Designing a minibinder for a ribosomal protein/NADH dehydrogenase domain-containing protein

A phenylalanine near the target's N terminus sits among leucines and methionines in a largely helical site that also carries charged side chains. The target is a ribosomal protein/NADH dehydrogenase domain-containing protein from leotiomyceta, possibly just one domain of it.

Target sequence: MVNVLKRMRNLQPLFKIRHGEGAAILPPPPSPQLTRLSLQYDRKQWNKSTRPARIFQKDHLPRLKYHNPALPIRVEQGPSRLQLTFESADQHALREMERTSLERSNDGEYRETWTEIEAKSQPVEETTASTSSSLASPATSIFTRSVELRLGPHQPGSIWKWFQNTTKCEDFPENPEENEQMERLNEFFVKAEEDRQRVKAGMDAIRKQKEDLKRAREAAERMANEA

Starting minibinder, 79 residues: SSPEEEEARVRKYLEMLEIMVSMIFEETAGHSELAPLRAELLRQFEGLKAGGADASDAQWDSFFNLFEYLKKEFFRLEQ

Structure prediction before any mutation:
Amino acid sequence: MVNVLKRMRNLQPLFKIRHGEGAAILPPPPSPQLTRLSLQYDRKQWNKSTRPARIFQKDHLPRLKYHNPALPIRVEQGPSRLQLTFESADQHALREMERTSLERSNDGEYRETWTEIEAKSQPVEETTASTSSSLASPATSIFTRSVELRLGPHQPGSIWKWFQNTTKCEDFPENPEENEQMERLNEFFVKAEEDRQRVKAGMDAIRKQKEDLKRAREAAERMANEA
Amino acid sequence: SSPEEEEARVRKYLEMLEIMVSMIFEETAGHSELAPLRAELLRQFEGLKAGGADASDAQWDSFFNLFEYLKKEFFRLEQ
Repeated sequence: MVNVLKRMRNLQPLFKIRHGEGAAILPPPPSPQLTRLSLQYDRKQWNKSTRPARIFQKDHLPRLKYHNPALPIRVEQGPSRLQLTFESADQHALREMERTSLERSNDGEYRETWTEIEAKSQPVEETTASTSSSLASPATSIFTRSVELRLGPHQPGSIWKWFQNTTKCEDFPENPEENEQMERLNEFFVKAEEDRQRVKAGMDAIRKQKEDLKRAREAAERMANEA
Repeated sequence: SSPEEEEARVRKYLEMLEIMVSMIFEETAGHSELAPLRAELLRQFEGLKAGGADASDAQWDSFFNLFEYLKKEFFRLEQ
């Protein structure tokens, strides 16, 4: 039975992604569509300046990806930045996105930079002539826009709050019964870890006592032999 | 530890595992191709409950191997 608790603990992380902060659904068309999320930070540093990005990657991104499986997400080595790319046929929606994001920033404490709106080139149909040429005409413009959030140790609140305000994603509704079950599991594993640490401390104390007795016996033998 | 403490520990494990089995059923409900795996997982879990503290290590290992496989298949299908 030694393996049961360990096997249960190893399964636990896989149940945490459906609910909680990060579990949200990106708005459907006609809202601007998030087509790329890129997170960069110094992955070799474990300090206050990289902690917000690490939390975002560990807690928020798996939940977001679970609810939005088509979203391309990259996490790379680099300066601490979050970059989002949006697409829309509606340029006004892309301009409005910047305006509302800046209005909801906490007194401008978020350091965000928006690119200009750009037309996305559509490839001309290849050599096949079976497609109606009137549908390949110039009216099918898609526009892109990106935003870059600079991350630092002094970011106000969480990166998630900024992301949610910017993308207008809506929280996946919580189920109180599922939340209670998750809490029961969390409490069980916390208590099990506390019990493991208590047992380890007791065994370490016994080991130290045996080592102290051995050292005392060896010292007494040395003094007897030097006489 | 006493036999009574060991029985209580196994009962608590099974209680928590019942929650985890229920959760994987809900998470995978949209994937009908996983239904045979869910059914076998439940069958094996009922076997563990019936055996309690007397369930063999082989029964426990088989159950966890199946649970882990179901989770891997679920994540594969979600990609």

That phenylalanine is the target's F15, and the binder faces the site with helices 1 and 3. Each design mutates the incumbent, the best binder so far, and is compared with it. All structures and outcomes here are computed, and none is confirmed by experiment.

1. Q: Is M20F+E78L predicted to bind better than the start, worse, or the same? A: Better. On helix 3, the binder's E78 only grazes the target, whereas leucine rests against target I17, K65 and Y66, a plausible home for a nonpolar side chain. On helix 1, the binder's F20 keeps target L11, F15 and L185 and trades M8 for Q12 and F189. Neither mutation earns the credit alone, and both carry forward.

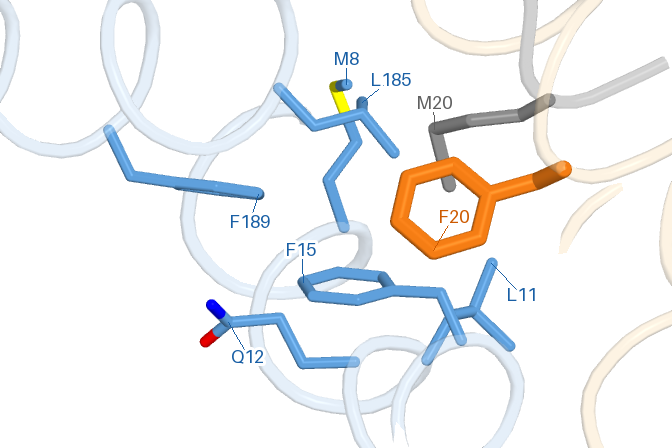
M20F, with the old side chain gray, the new one orange, and target M8, L11, Q12, F15, L185 and F189 blue. Here and below, any dashes link polar atoms that lie close in one sampled model; a bond that most other predictions lack is treated as absent in the text.

2. Q: We need a binder at least as good as the incumbent. Does E68N+L78Y clear that bar? A: No, it is predicted to fall short. Neutral asparagine at binder position 68 gives up the salt bridge to target R7, while tyrosine at 78 keeps target K65 and Y66 but loses I17. Either helix 3 change could be responsible.

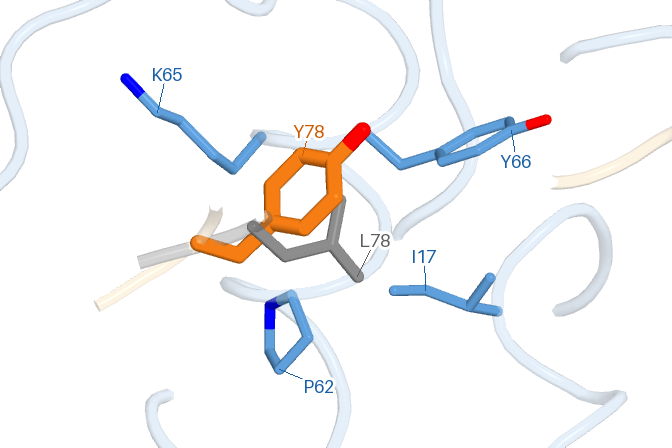
L78Y beside target I17, P62, K65 and Y66.

3. Q: Is L17E+K71R a stronger binder? A: No, it is modelled as weaker. Binder position 17, on helix 1, still meets target M8, but now sets a charge against that nonpolar side chain. On helix 3, arginine at 71 keeps target L14 while losing L11 and the hydrogen bond to the N10 backbone. Both are plausible costs.

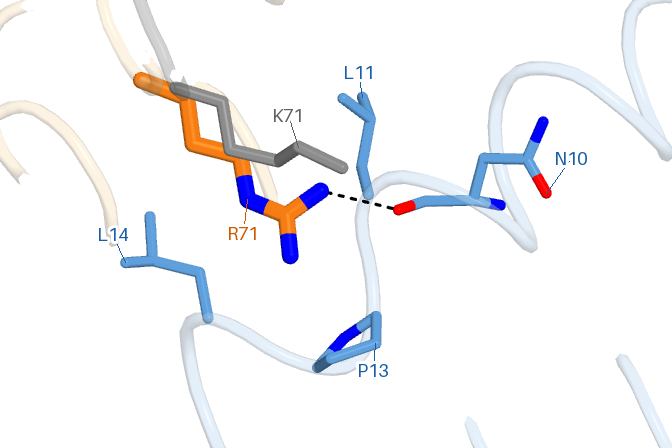
K71R with target N10, L11, P13 and L14.

4. Q: How does M16V+F67Y stack up against the incumbent? A: Behind it in predicted binding. The shorter valine at binder position 16, on helix 1, touches target M8 and F188 but no longer reaches L185. Tyrosine at 67, on helix 3, retains target L11 and loses L14, and its hydroxyl may be poorly suited to these leucines.

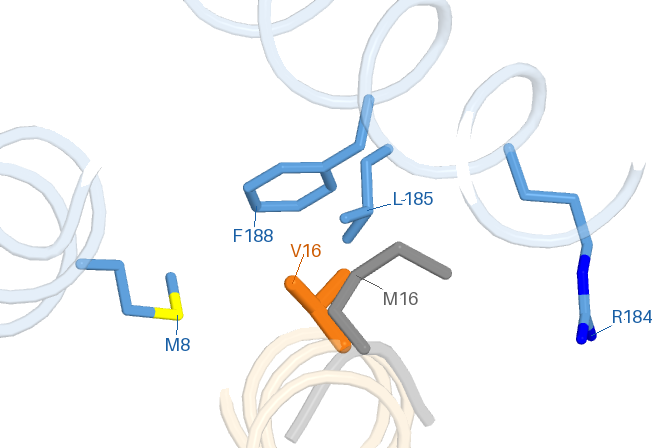
M16V with target M8, R184, L185 and F188.

5. Q: Is M16L a stronger or weaker binder than the incumbent? A: Neither, the prediction puts it about on par. Leucine meets target M8, L185 and F188 just as methionine does, suggesting that a similarly sized hydrophobic side chain serves equally well. The incumbent stays.

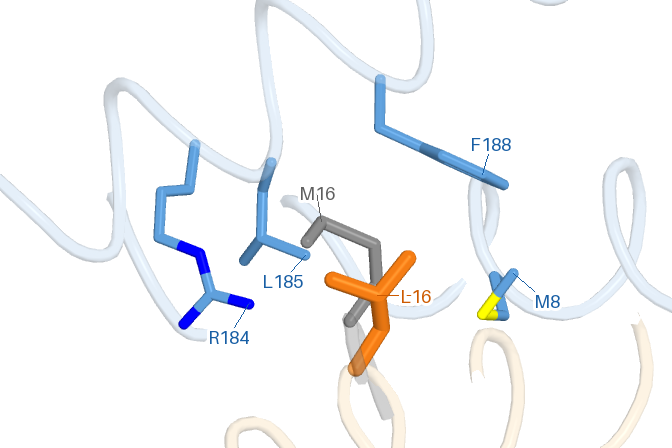
M16L beside target M8, R184, L185 and F188.

6. Q: Is M16F+E68Q better, worse, or the same for binding? A: About the same, as computed. The ring at binder position 16 keeps methionine's partners and adds target R184, while glutamine at 68 makes no lasting contact. The lost salt bridge to target R7 may be dispensable, or the ring may compensate for it. Neither mutation is kept.

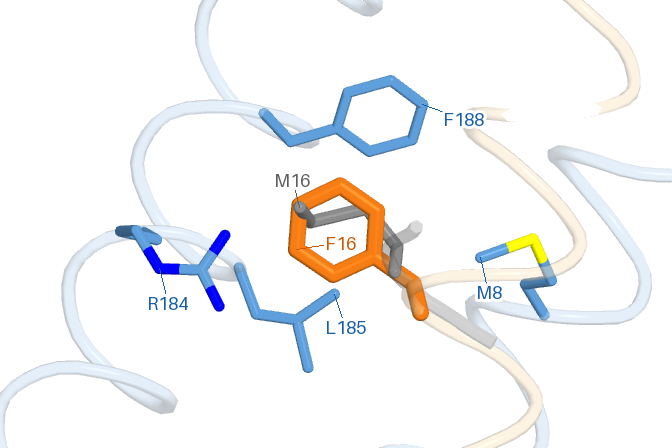
M16F among target M8, R184, L185 and F188.

7. Q: Does E27I at least match the incumbent? A: Yes, and its predicted binding surpasses it. In the incumbent, this helix 1 glutamate lies against target I17, R18 and Y66. Isoleucine keeps those, adds target F15, and makes a backbone hydrogen bond to Y66. Despite the nearby arginine, this patch appears to prefer a nonpolar partner. The mutation stands alone, so it earns the credit and carries forward.

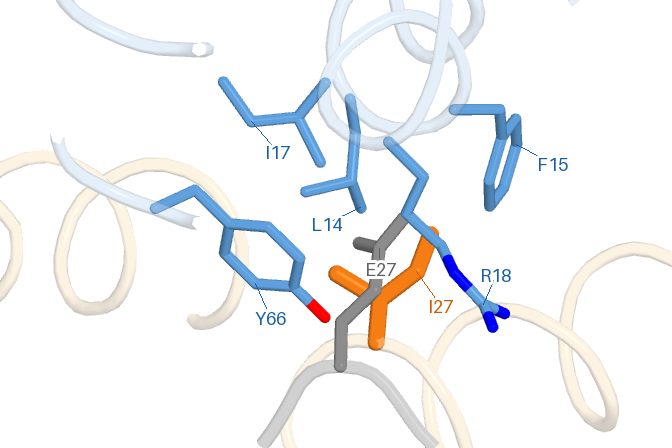
E27I with target L14, F15, I17, R18 and Y66.

8. Q: Does L17Y+K71Y make a stronger binder? A: No, it is expected to be weaker. Tyrosine at binder position 17 stays against target M8 and adds a hydrogen bond to its backbone. Tyrosine at 71 spreads from target L14 onto L11 and P13 but forfeits the bond to the N10 backbone. The binder's I27 also loses target F15, so the bulky rings may disturb the wider fit.

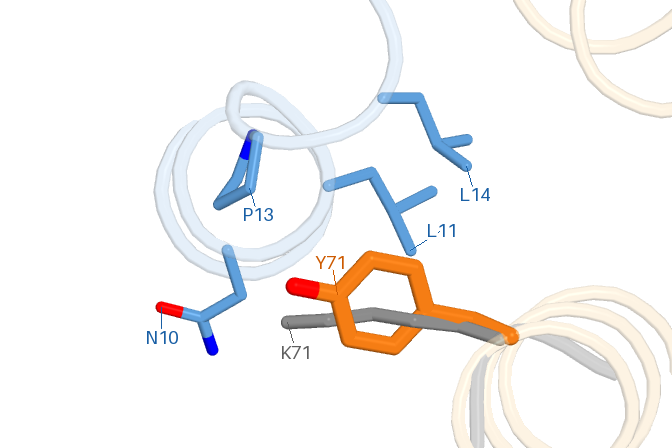
K71Y beside target N10, L11, P13 and L14.

9. Q: Where does F20M+F67V stand against the incumbent? A: Ahead of it in modelled binding. Methionine returns to binder position 20, keeping target M8, F15, L185 and F189 but releasing L11. Valine at 67 keeps target L11 and leaves F15, which the binder's I24 now touches. Removing the rings may let the helices settle better, though the effects cannot be separated. Both mutations carry forward.

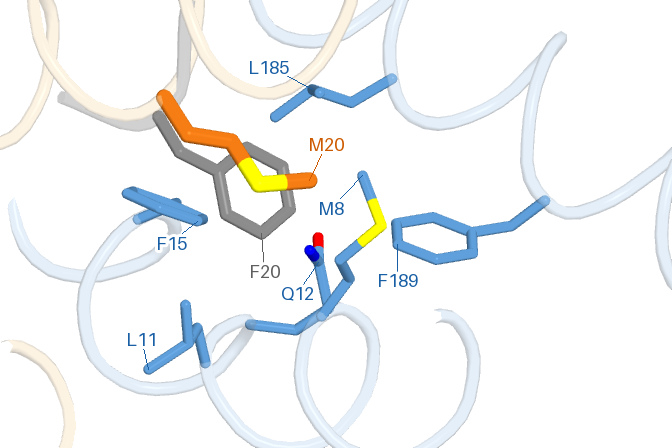
F20M among target M8, L11, Q12, F15, L185 and F189.

10. Q: Is V67Y stronger or weaker than the incumbent? A: Weaker, by prediction. Tyrosine adds target F15 to valine's contact with L11. Meanwhile, binder I24 loses target F15, binder M20 loses target F189, and binder K71 loses its hydrogen bond to target N10. This lone mutation suggests that a large ring with a polar tip displaces useful contacts, even as others form.

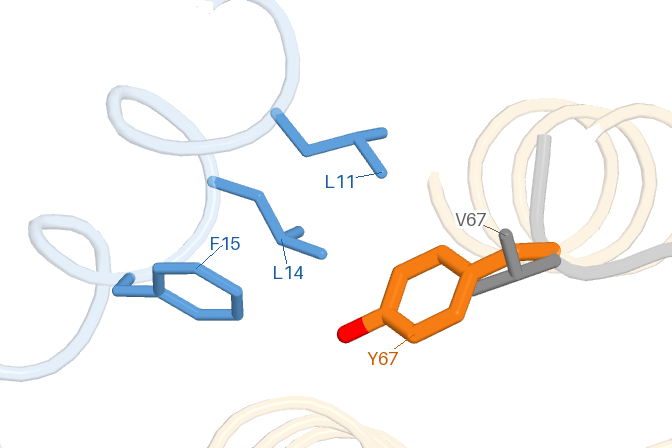
V67Y with target L11, L14 and F15.

11. Q: Does E6Q+K12R bind better, worse, or the same? A: About the same in the prediction. On helix 1, binder position 6 goes from brushing target M1 to having no stable partner. Lysine at 12 lies against target F188, whereas arginine only skims F188 and D195. These contacts seem to matter little, and the incumbent stays.

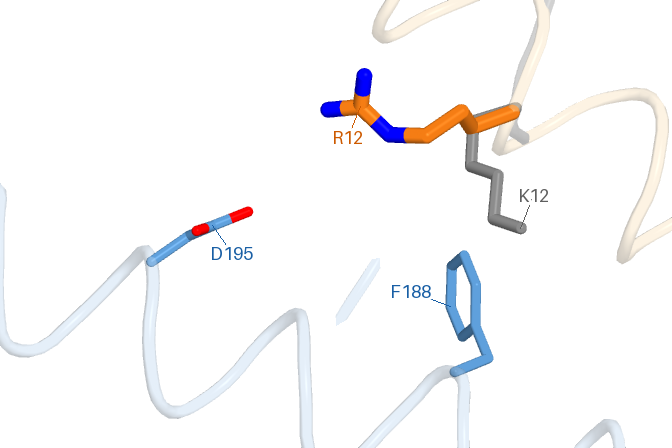
K12R beside target F188 and D195.

12. Q: With the incumbent as the bar, does M23A+L78H clear it? A: No, its computed binding falls short. The binder's M23, on helix 1, spans target F15, Q181, M182 and L185, while alanine reaches only F15. Histidine at 78 keeps target P62, K65 and Y66, adds I17, and hydrogen bonds to the P62 and Y66 backbones. Losing methionine's reach is a likely cost, though burying a polar histidine could also contribute.

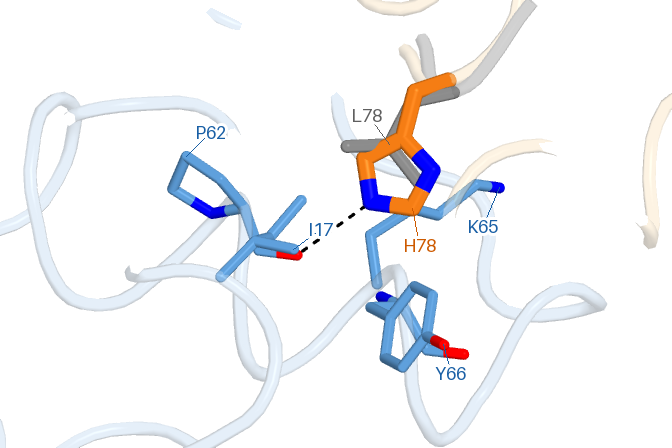
L78H with target I17, P62, K65 and Y66.

13. Q: Is M23V+F75D a stronger binder? A: No, it is predicted to be weaker. Valine at binder position 23 touches target F15 and R18 but misses Q181, M182 and L185. On helix 3, the binder's F75 covers target P13, L14 and I17, whereas aspartate holds on to nothing. Both mutations remove hydrophobic packing, so either could explain the decline.

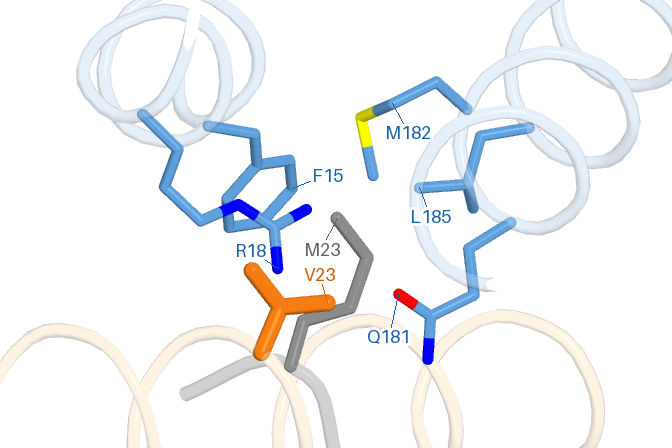
M23V among target F15, R18, Q181, M182 and L185.

14. Q: How does E6W+F64Y compare with the incumbent? A: Roughly level in expected binding. Tryptophan at binder position 6 settles against target M1, which glutamate scarcely reaches. Tyrosine at 64, on helix 3, keeps phenylalanine's contacts with target V4, R7 and M8. The binder's V10 loses target M1, perhaps offsetting tryptophan's gain. Neither mutation is kept.

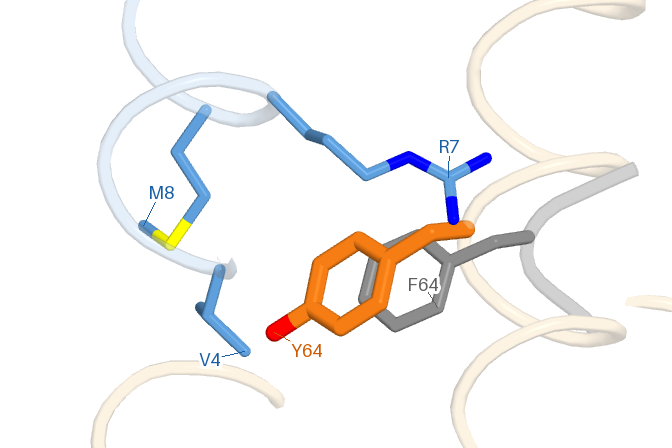
F64Y beside target V4, R7 and M8.

15. Q: Is E6R+I19Y a stronger or weaker binder than the incumbent? A: Neither, it is modelled as about equal. Arginine at binder position 6 drops the faint touch on target M1. Tyrosine at 19, on helix 1, lies along target Q181 and R184 as isoleucine does, and these flexible polar neighbours seem to accommodate either shape. The incumbent stays.

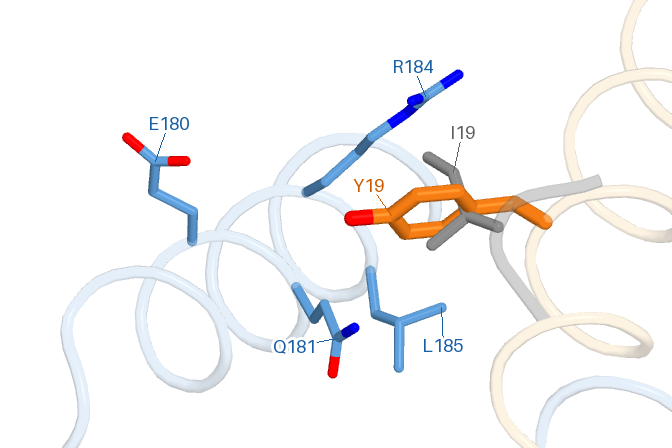
I19Y with target E180, Q181, R184 and L185.

The best overall is design 9, which differs from the start by E27I+F67V+E78L, with position 20 back at methionine. It is predicted to bind far better than the start, and its interface is modelled with confidence.

Final sequence: SSPEEEEARVRKYLEMLEIMVSMIFEITAGHSELAPLRAELLRQFEGLKAGGADASDAQWDSFFNLVEYLKKEFFRLLQ

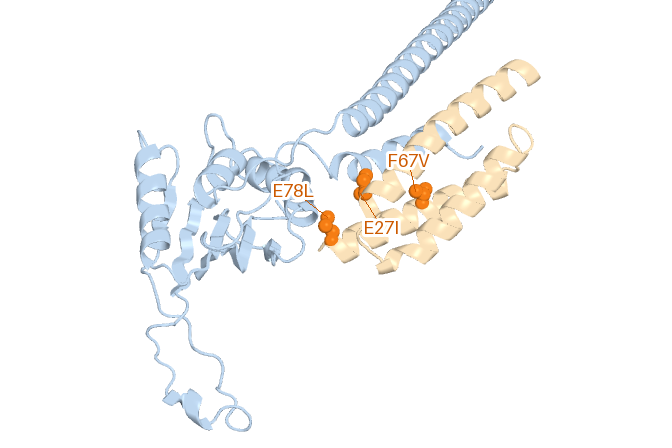
The final complex, with the target pale blue, the binder pale orange, and side chains that differ from the start as orange spheres.

So what does this target want? The predictions favor nonpolar side chains fitted around its F15 and the neighbouring leucines. On binder helix 1, that means isoleucine at 27, the clearest individual gain, and methionines at 20 and 23, long enough to span target F15 and L185. On helix 3, they favor a compact valine at 67 against target L11, phenylalanine at 75 over target P13, L14 and I17, and leucine at 78 beside target K65 and Y66. Lysine at 71 is also favored, as losing its bond to the target's N10 backbone repeatedly accompanies weaker predicted binding. Most of these preferences rest on paired mutations and remain inferences.

The predictions leave latitude at binder positions 6, 12 and 19, accept phenylalanine or tyrosine at 64, and allow methionine, leucine or probably phenylalanine at 16. They disfavor tyrosine at 67 and, less certainly, short side chains at 16 or 23, acidic ones at 17 or 75, and rings at 17, 71 or 78, even where a ring brings new contacts.